Engineer: What is the target?

Analyst: A DNA-entry nuclease from Bacillales, possibly just one domain of it. The site combines a helical surface with neighbouring loops and the N-terminal tail.

Engineer: Here is the target: MSLIDGSVKYDDQGRMKYHPKYHTRHGKRFTEDELIYLCKFWEIDNIRDLSLGLGKTEMTLASRITNLKKSGKYEVYKAMELSD

The starting antibody Fv, numbered sequentially along each chain, is: VH: QVQLVESGGGVVQPGRSLRLSCASSGFNILFRYMHWVRQPPGKGLEWVAFIFGLANFKYYSDSVKGRFTISRDNSKNTVYLQMNSLRAEDTALYYCARSKERRMSSIPIAYWGQGTLVTVSS VL: EIVLTQSPSSLSASVQDRVTITCRASQVISKYLAWFQQKPGKAPKLLIYAADKLQSGVPSRFRGSGSGTDFTLTISSLQPEDFATYYCQQYYSYPRTFGGGTKVDIK

Predicted starting complex, target first:
């Protein structure tokens, strides 16, 4: 999916660059709920939708997943329950 | 049990504003797409807007963009639709609706309220 | 915006008839299509999601099929309670869109 917004810029890999309208949680620490959500849906939802829903750039999400996999925390968060 | 209760509808003149509320219970609105869908009397369904995610991601139909604002108060588990610059064509029964599952994308609407009627006439 | 064209706009049928309703998308939407039933004075009810998956609590006489751009809702043996208007909805892209509806009248 793409956004029709002329102020949105993309990197050379087609990832959406930081935009204050769309990445409203940029620079803020991941909460536990955000990490659980990211890990549960990383392999299910496309990265653009995860980025818009979490308010963090696609690059930030990809880097965070890489680090969580290296530390062994990815599978831990993926197994946790989200309250509903 | 999932419940969605809309309120705030009424009769208003063109150019005026209304604010609709959707009081929700039985689930956390943060983790669902919450939608407004409207139906003019005797006509079909028209999707209006949704709000989703921990970052309040919002999207609007072209017919309301710039005039309507979807928002929510998570402490009250309530979604709002602020409708400004109302026009006769905005006359409709306005439904609040919830997505089927906790997902960011590619999921259907599954639960609906009973609607609140907005009539815009001189 | 993805336009959904439903056909027919209305139909009349007898109890136990087989009813077929179609929905055509203006572009490929894979299987991201839902069907809703709406009875007069009531909110819509989800029948089918992912083009062919039956929602919990929906009678098995309802069946969805299709992928890509052409989708079908079939009611294998129409019942008196199936008198309603049926809408398709795509959830492939933003904005979400509905078809124009198909009114099913029962004699």
């Amino acid at each position: 999916m793409s956004l029709i917004d002329g102020s949105v810029k993309y990197d050379d890999q087609g990832r959406m660059k930081y935009h204050p309208k769309y990445h409203t949680r940029h620079g803020k620490r991941f909460t536990e709920d955000e990490l659980i959500y990211l890990c549960k849906f990383w392999e299910i939802d496309n990265i653009r939708d995860l980025s818009l829903g979490l308010g963090k750039t696609e690059m930030t999400l990809a880097s965070r997943i890489t680090n969580l996999k290296k530390s062994g925390k990815y599978e831990v968060y993926k197994a946790m329950e989200l309250s509903d | 049990q999932v419940q969605l209760v809309e309120s705030g509808g009424g009769v208003v003149q063109p150019g005026r504003s209304l604010r609709l509320s959707c009081a929700s219970s039985g689930f956390n609105i943060l983790f669902r797409y919450m939608h407004w869908v409207r139906q003019p009397p005797g006509k079909g369904l028209e999707w209006v807007a949704f709000i989703f995610g921990l970052a309040n991601f919002k999207y609007y139909s072209d017919s309301v963009k710039g005039r309507f604002t979807i928002s929510r108060d998570n402490s009250k588990n309530t979604v709002y639709l602020q409708m400004n610059s109302l026009r006769a064509e905005d006359t409709a029964l306005y439904y609040c609706a919830r997505s089927k599952e906790r997902r960011m994308s590619s999921i259907p609407i599954a639960y609906w309220g009973q609607g609140t009627l907005v009539t815009v006439s001189s | 915006e993805i336009v959904l064209t439903q056909s027919p706009s209305s139909l009349s049928a007898s109890v136990q008839d087989r009813v077929t309703i179609t929905c055509r998308a203006s572009q490929v939407i894979s299987k991201y299509l839902a069907w809703f039933q709406q009875k007069p004075g009531k909110a819509p009810k989800l029948l089918i999601y992912a083009a062919d998956k039956l929602q919990s609590g929906v009678p098995s006489r309802f069946r969805g099929s299709g992928s890509g751009t052409d989708f079908t809702l079939t009611i294998s043996s129409l019942q008196p309670e199936d008198f309603a208007t049926y809408y398709c909805q795509q959830y492939y892209s933003y904005p979400r869109t509905f078809g124009g509806g198909t009114k099913v009248d029962i004699k």

Analyst: Every structure and outcome here is computed rather than measured. Binder residues carry HC or LC, for heavy or light chain; unlabelled residues are the target's.

Engineer: What does HC F31Y do in CDR-H1, where phenylalanine packs against Tyr37 and Leu82?

Analyst: It is predicted to boost binding and becomes the parent sequence. Tyrosine keeps both contacts, while two salt bridges to Asp84 disappear elsewhere. The contacts don't explain the gain.

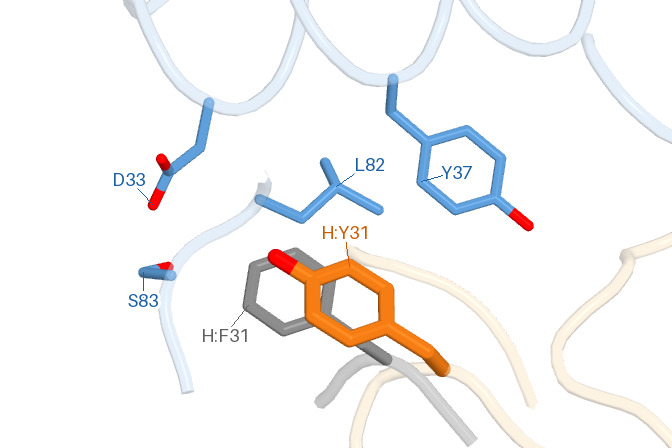
HC F31Y near Tyr37 and Leu82, with the old side chain gray, the new one orange and target residues blue. Each close-up shows one of several predicted models, with close polar atoms joined by dashes; the description keeps to bonds found in a majority of the models.

Engineer: And HC Y31N, replacing that ring against Tyr37 and Leu82?

Analyst: It ranks far worse. Asparagine touches Phe41 but loses both earlier partners, suggesting that this hydrophobic patch needs a larger, aromatic side chain.

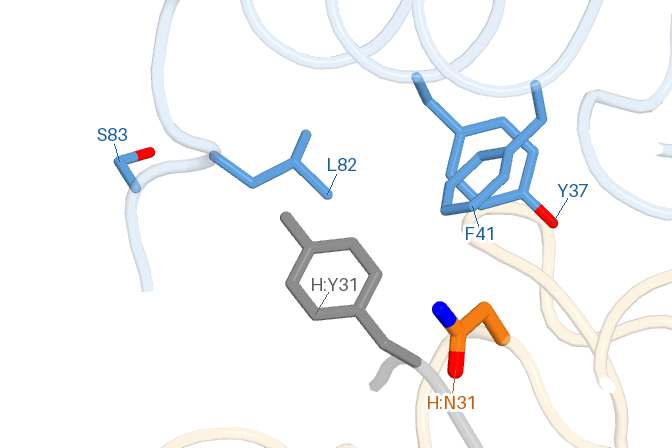
HC Y31N with Tyr37, Phe41 and Leu82.

Engineer: What about HC G53R + LC Y92I? The glycine only grazes the target's Gly53, and the tyrosine grazes Met1.

Analyst: The pair comes out far behind in the prediction, with no reliable placement on the target. Arginine may crowd CDR-H2, but neither replacement can be blamed alone.

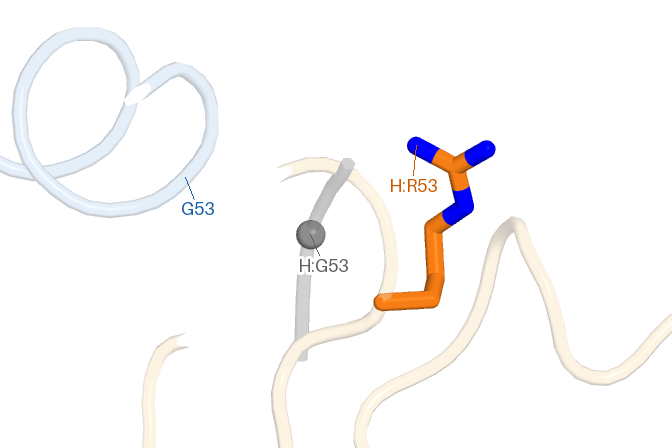
HC G53R near the target's Gly53, with the variant laid onto the earlier pose.

Engineer: HC Phe57 rests on Tyr22 and Leu52. How does HC F57Q fare?

Analyst: It is much less likely to bind, by the model. Glutamine hydrogen-bonds to both residues' backbones and still touches Leu52, but those bonds apparently cannot substitute for the ring's packing.

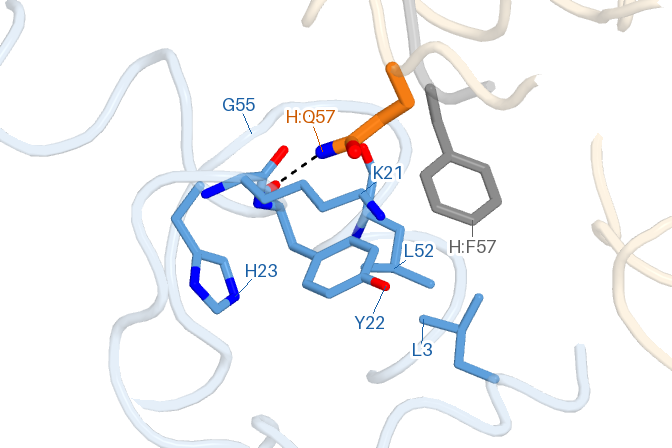
HC F57Q with Tyr22 and Leu52.

Engineer: In the parent sequence, HC Met104 of CDR-H3 just brushes Asp49. What about HC M104K?

Analyst: It ranks better and is carried forward. Lysine packs against Asn46, and backbone hydrogen bonds form with Ile44 and Asn46. HC Tyr33, HC Phe50 and HC Phe57 also gain contact with Met1. A positive charge may suit this acidic neighbourhood, though lysine makes no salt bridge.

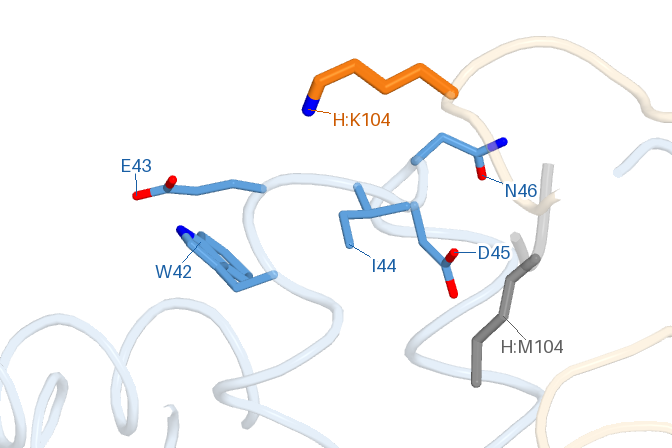
HC M104K beside Ile44 and Asn46, with the old binder laid onto the new pose.

Engineer: HC Phe52 in CDR-H2 lies against the target's Gly53. What happens with HC F52Y?

Analyst: That is predicted to diminish binding. Tyrosine keeps Gly53, touches Asp49 and hydrogen-bonds to Tyr37, but HC Tyr33 and HC Phe50 lose Met1, and HC Tyr31 loses Phe41. Accommodating the hydroxyl may disturb nearby packing.

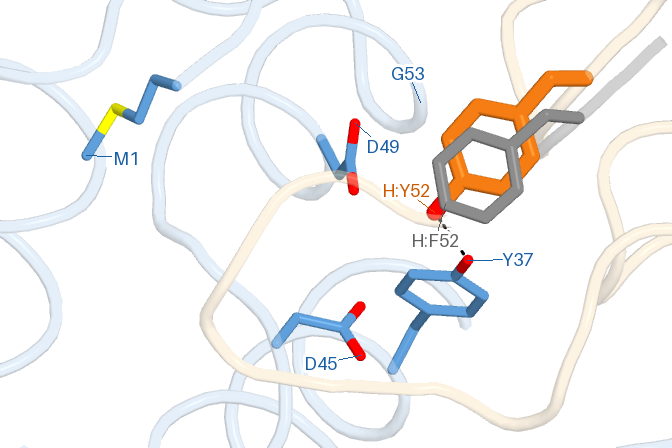
HC F52Y with Tyr37, Asp49 and Gly53.

Engineer: And HC F52S, putting a small side chain against Gly53?

Analyst: It ranks far worse, and no dependable pose emerges. Glycine leaves the target's backbone exposed, and serine probably cannot cover it as a flat ring does.

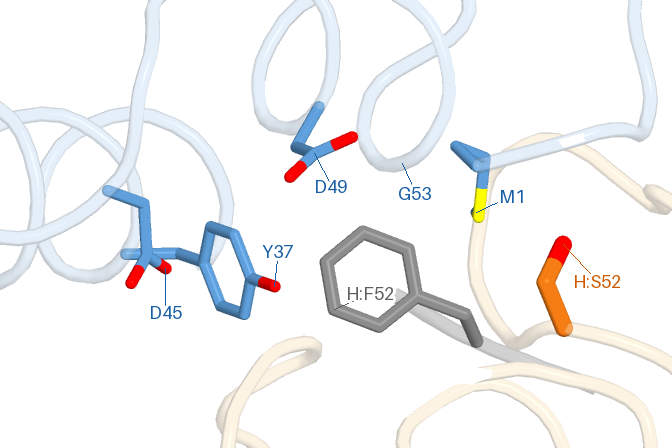
HC F52S near Asp49 and Gly53.

Engineer: HC Leu54 packs against Asp33, Glu34, Tyr37 and the target's Leu54, with a backbone hydrogen bond to Gly53. What does HC L54F do?

Analyst: It comes out behind in the prediction. Phenylalanine retains all those contacts, but packing on Met1 and Phe41 is lost elsewhere. The bulkier ring may nudge the binder out of position.

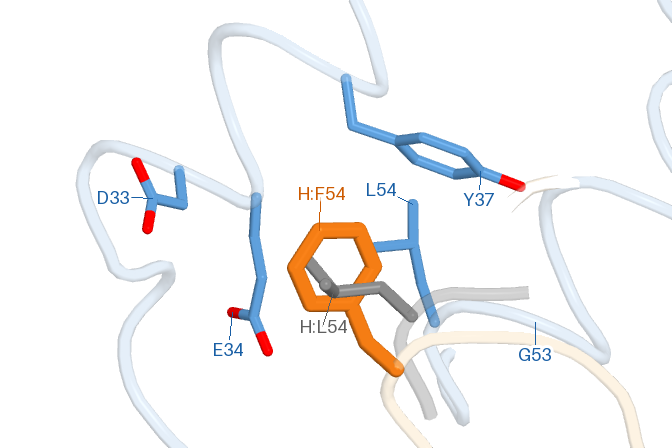
HC L54F among the target's Asp33, Glu34, Tyr37 and Leu54.

Engineer: How about HC L54N in that same pocket?

Analyst: The variant is far less likely to bind, by the model, and its placement is uncertain. Asparagine is near leucine in size but polar, so the pocket seems to need hydrophobic packing despite its acidic residues.

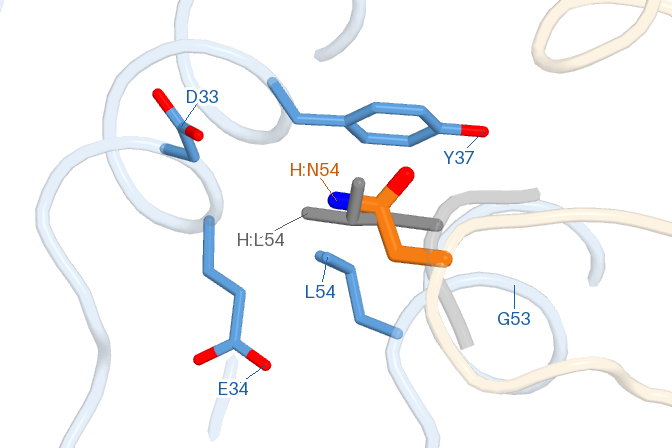
HC L54N among the target's Asp33, Glu34, Tyr37 and Leu54.

Engineer: What of HC K104N, where lysine has backbone hydrogen bonds with Ile44 and Asn46?

Analyst: It ranks worse. Asparagine makes only faint contact with either, and the three HC aromatic contacts gained on Met1 vanish. Lysine's length or charge may help seat the loop.

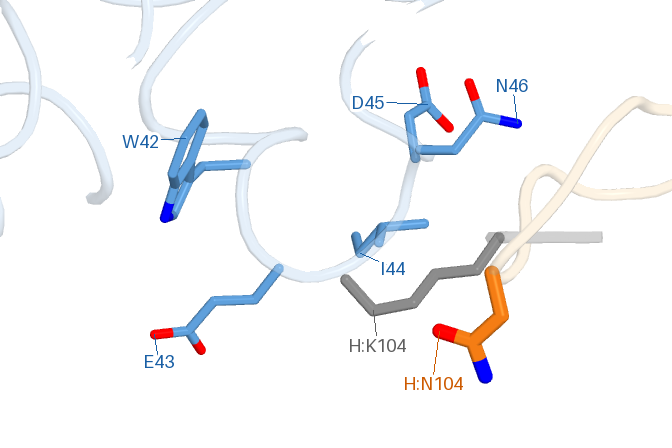
HC K104N beside Ile44 and Asn46.

Engineer: What if HC F52R replaces the ring lying on Gly53?

Analyst: It is predicted to diminish binding sharply, leaving no trustworthy pose. With tyrosine and serine also behind, this spot appears to prefer a wholly nonpolar ring.

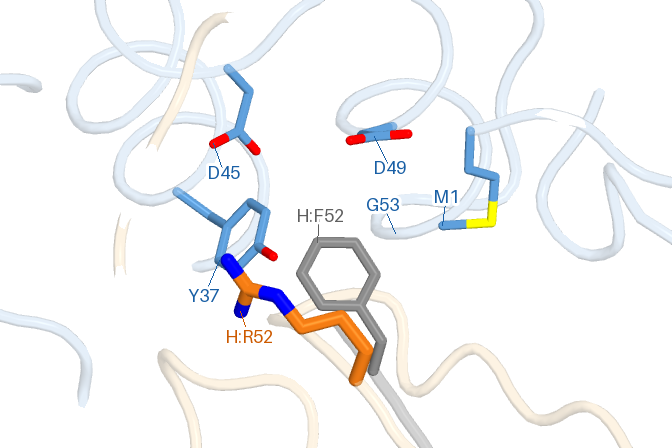
HC F52R near Asp49 and Gly53, with the variant laid onto the earlier pose.

Engineer: HC Arg102 hydrogen-bonds to Tyr37, packs on Phe41 and forms a salt bridge with Asp45. How does HC R102W compare?

Analyst: It falls far behind in the prediction. Tryptophan trades all three for packing on Ile44, and HC Lys104 loses its bond to Asn46. Arginine's reach and charge probably anchor CDR-H3.

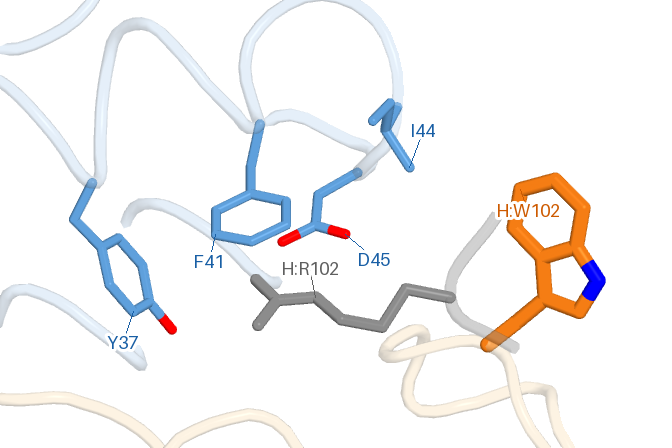
HC R102W with Tyr37, Phe41, Ile44 and Asp45.

Engineer: And HC L54V, where leucine spans Asp33, Glu34, Tyr37 and the target's Leu54?

Analyst: It ranks much worse. Valine keeps Tyr37, Leu54 and the backbone bond to Gly53, but no longer reaches the two acidic residues. Hydrophobicity alone seems insufficient without leucine's length and shape.

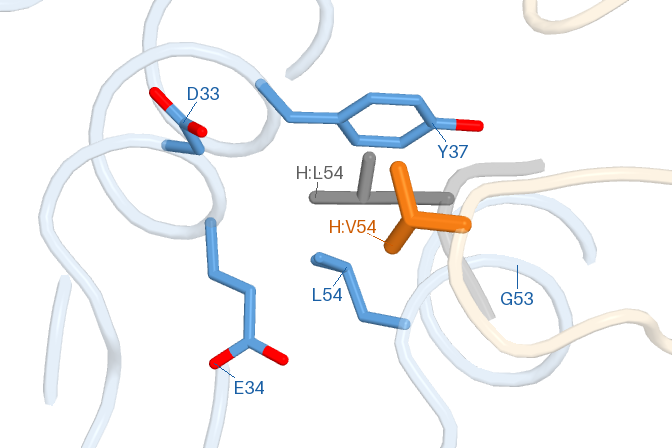
HC L54V among the target's Asp33, Glu34, Tyr37 and Leu54.

Engineer: What about HC F57I + K104W? The phenylalanine now touches Met1, Leu3, Tyr22 and Leu52, while the lysine holds Ile44 and Asn46.

Analyst: Together they are predicted to diminish binding greatly. The pose shifts: isoleucine keeps only Tyr22 and Leu52, and tryptophan moves to Tyr37 and Gly53. Losing the earlier anchors may be responsible, but the two effects can't be separated.

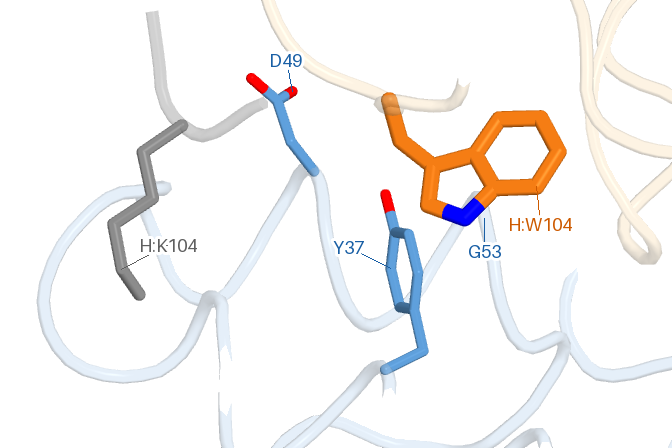
HC K104W near Tyr37, Asp49 and Gly53, with the old binder laid onto the new pose.

Engineer: In CDR-L3, LC Tyr91 has no consistent contact, while LC Tyr94 packs on Met1 and Leu3 and bonds to Ser2 backbone to backbone. What does LC Y91D + Y94L do?

Analyst: It comes out ahead in the prediction and becomes the parent sequence. Aspartate only skims Met1. Leucine packs on Met1 and Ile4 and pairs with the Ile4 backbone, while LC Tyr92 takes over the bond to Ser2. Better alignment along the tail may explain the gain, though neither replacement is isolated.

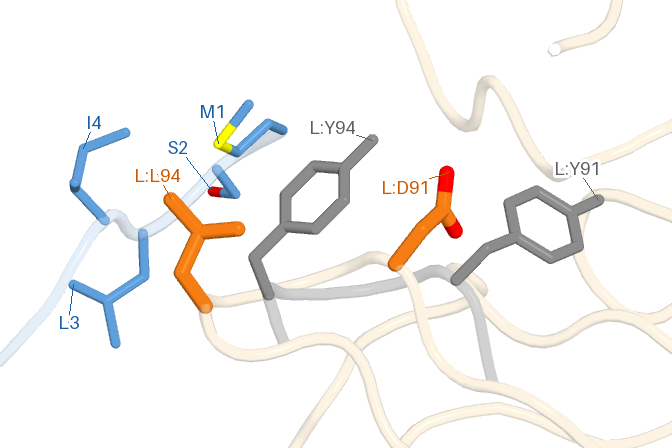
LC Y91D + Y94L beside Met1, Ser2, Leu3 and Ile4.

Engineer: Which design is best overall?

Analyst: The one carrying HC F31Y + M104K and LC Y91D + Y94L. It ranks far better than the start, and its modelled interface is confident: VH: QVQLVESGGGVVQPGRSLRLSCASSGFNILYRYMHWVRQPPGKGLEWVAFIFGLANFKYYSDSVKGRFTISRDNSKNTVYLQMNSLRAEDTALYYCARSKERRKSSIPIAYWGQGTLVTVSS VL: EIVLTQSPSSLSASVQDRVTITCRASQVISKYLAWFQQKPGKAPKLLIYAADKLQSGVPSRFRGSGSGTDFTLTISSLQPEDFATYYCQQDYSLPRTFGGGTKVDIK

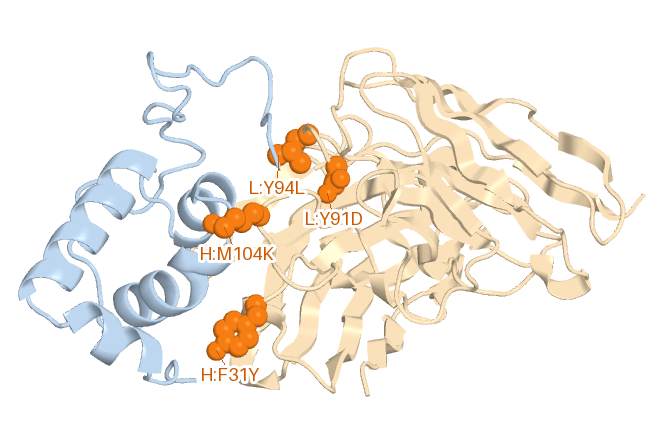
The final complex, with the target pale blue, the binder pale orange and changed side chains as orange spheres.

Engineer: So what does this target want from a binder?

Analyst: The predictions favor tyrosine at HC 31 against Phe41 and Leu82, phenylalanine at HC 52 over Gly53, leucine at HC 54 in the pocket beside Tyr37, and phenylalanine at HC 57 on Tyr22 and Leu52. CDR-H3 does best with long, basic side chains: HC Arg102 pairing with Asp45, and HC Lys104 beside Ile44 and Asn46. LC Asp91 and LC Leu94 are favored together, with CDR-L3 hydrogen-bonded along the tail's backbone.

The predictions argue against small or polar replacements at the hydrophobic anchors, resizing HC Leu54, putting tryptophan at HC 102, and trading ring packing for extra hydrogen bonds.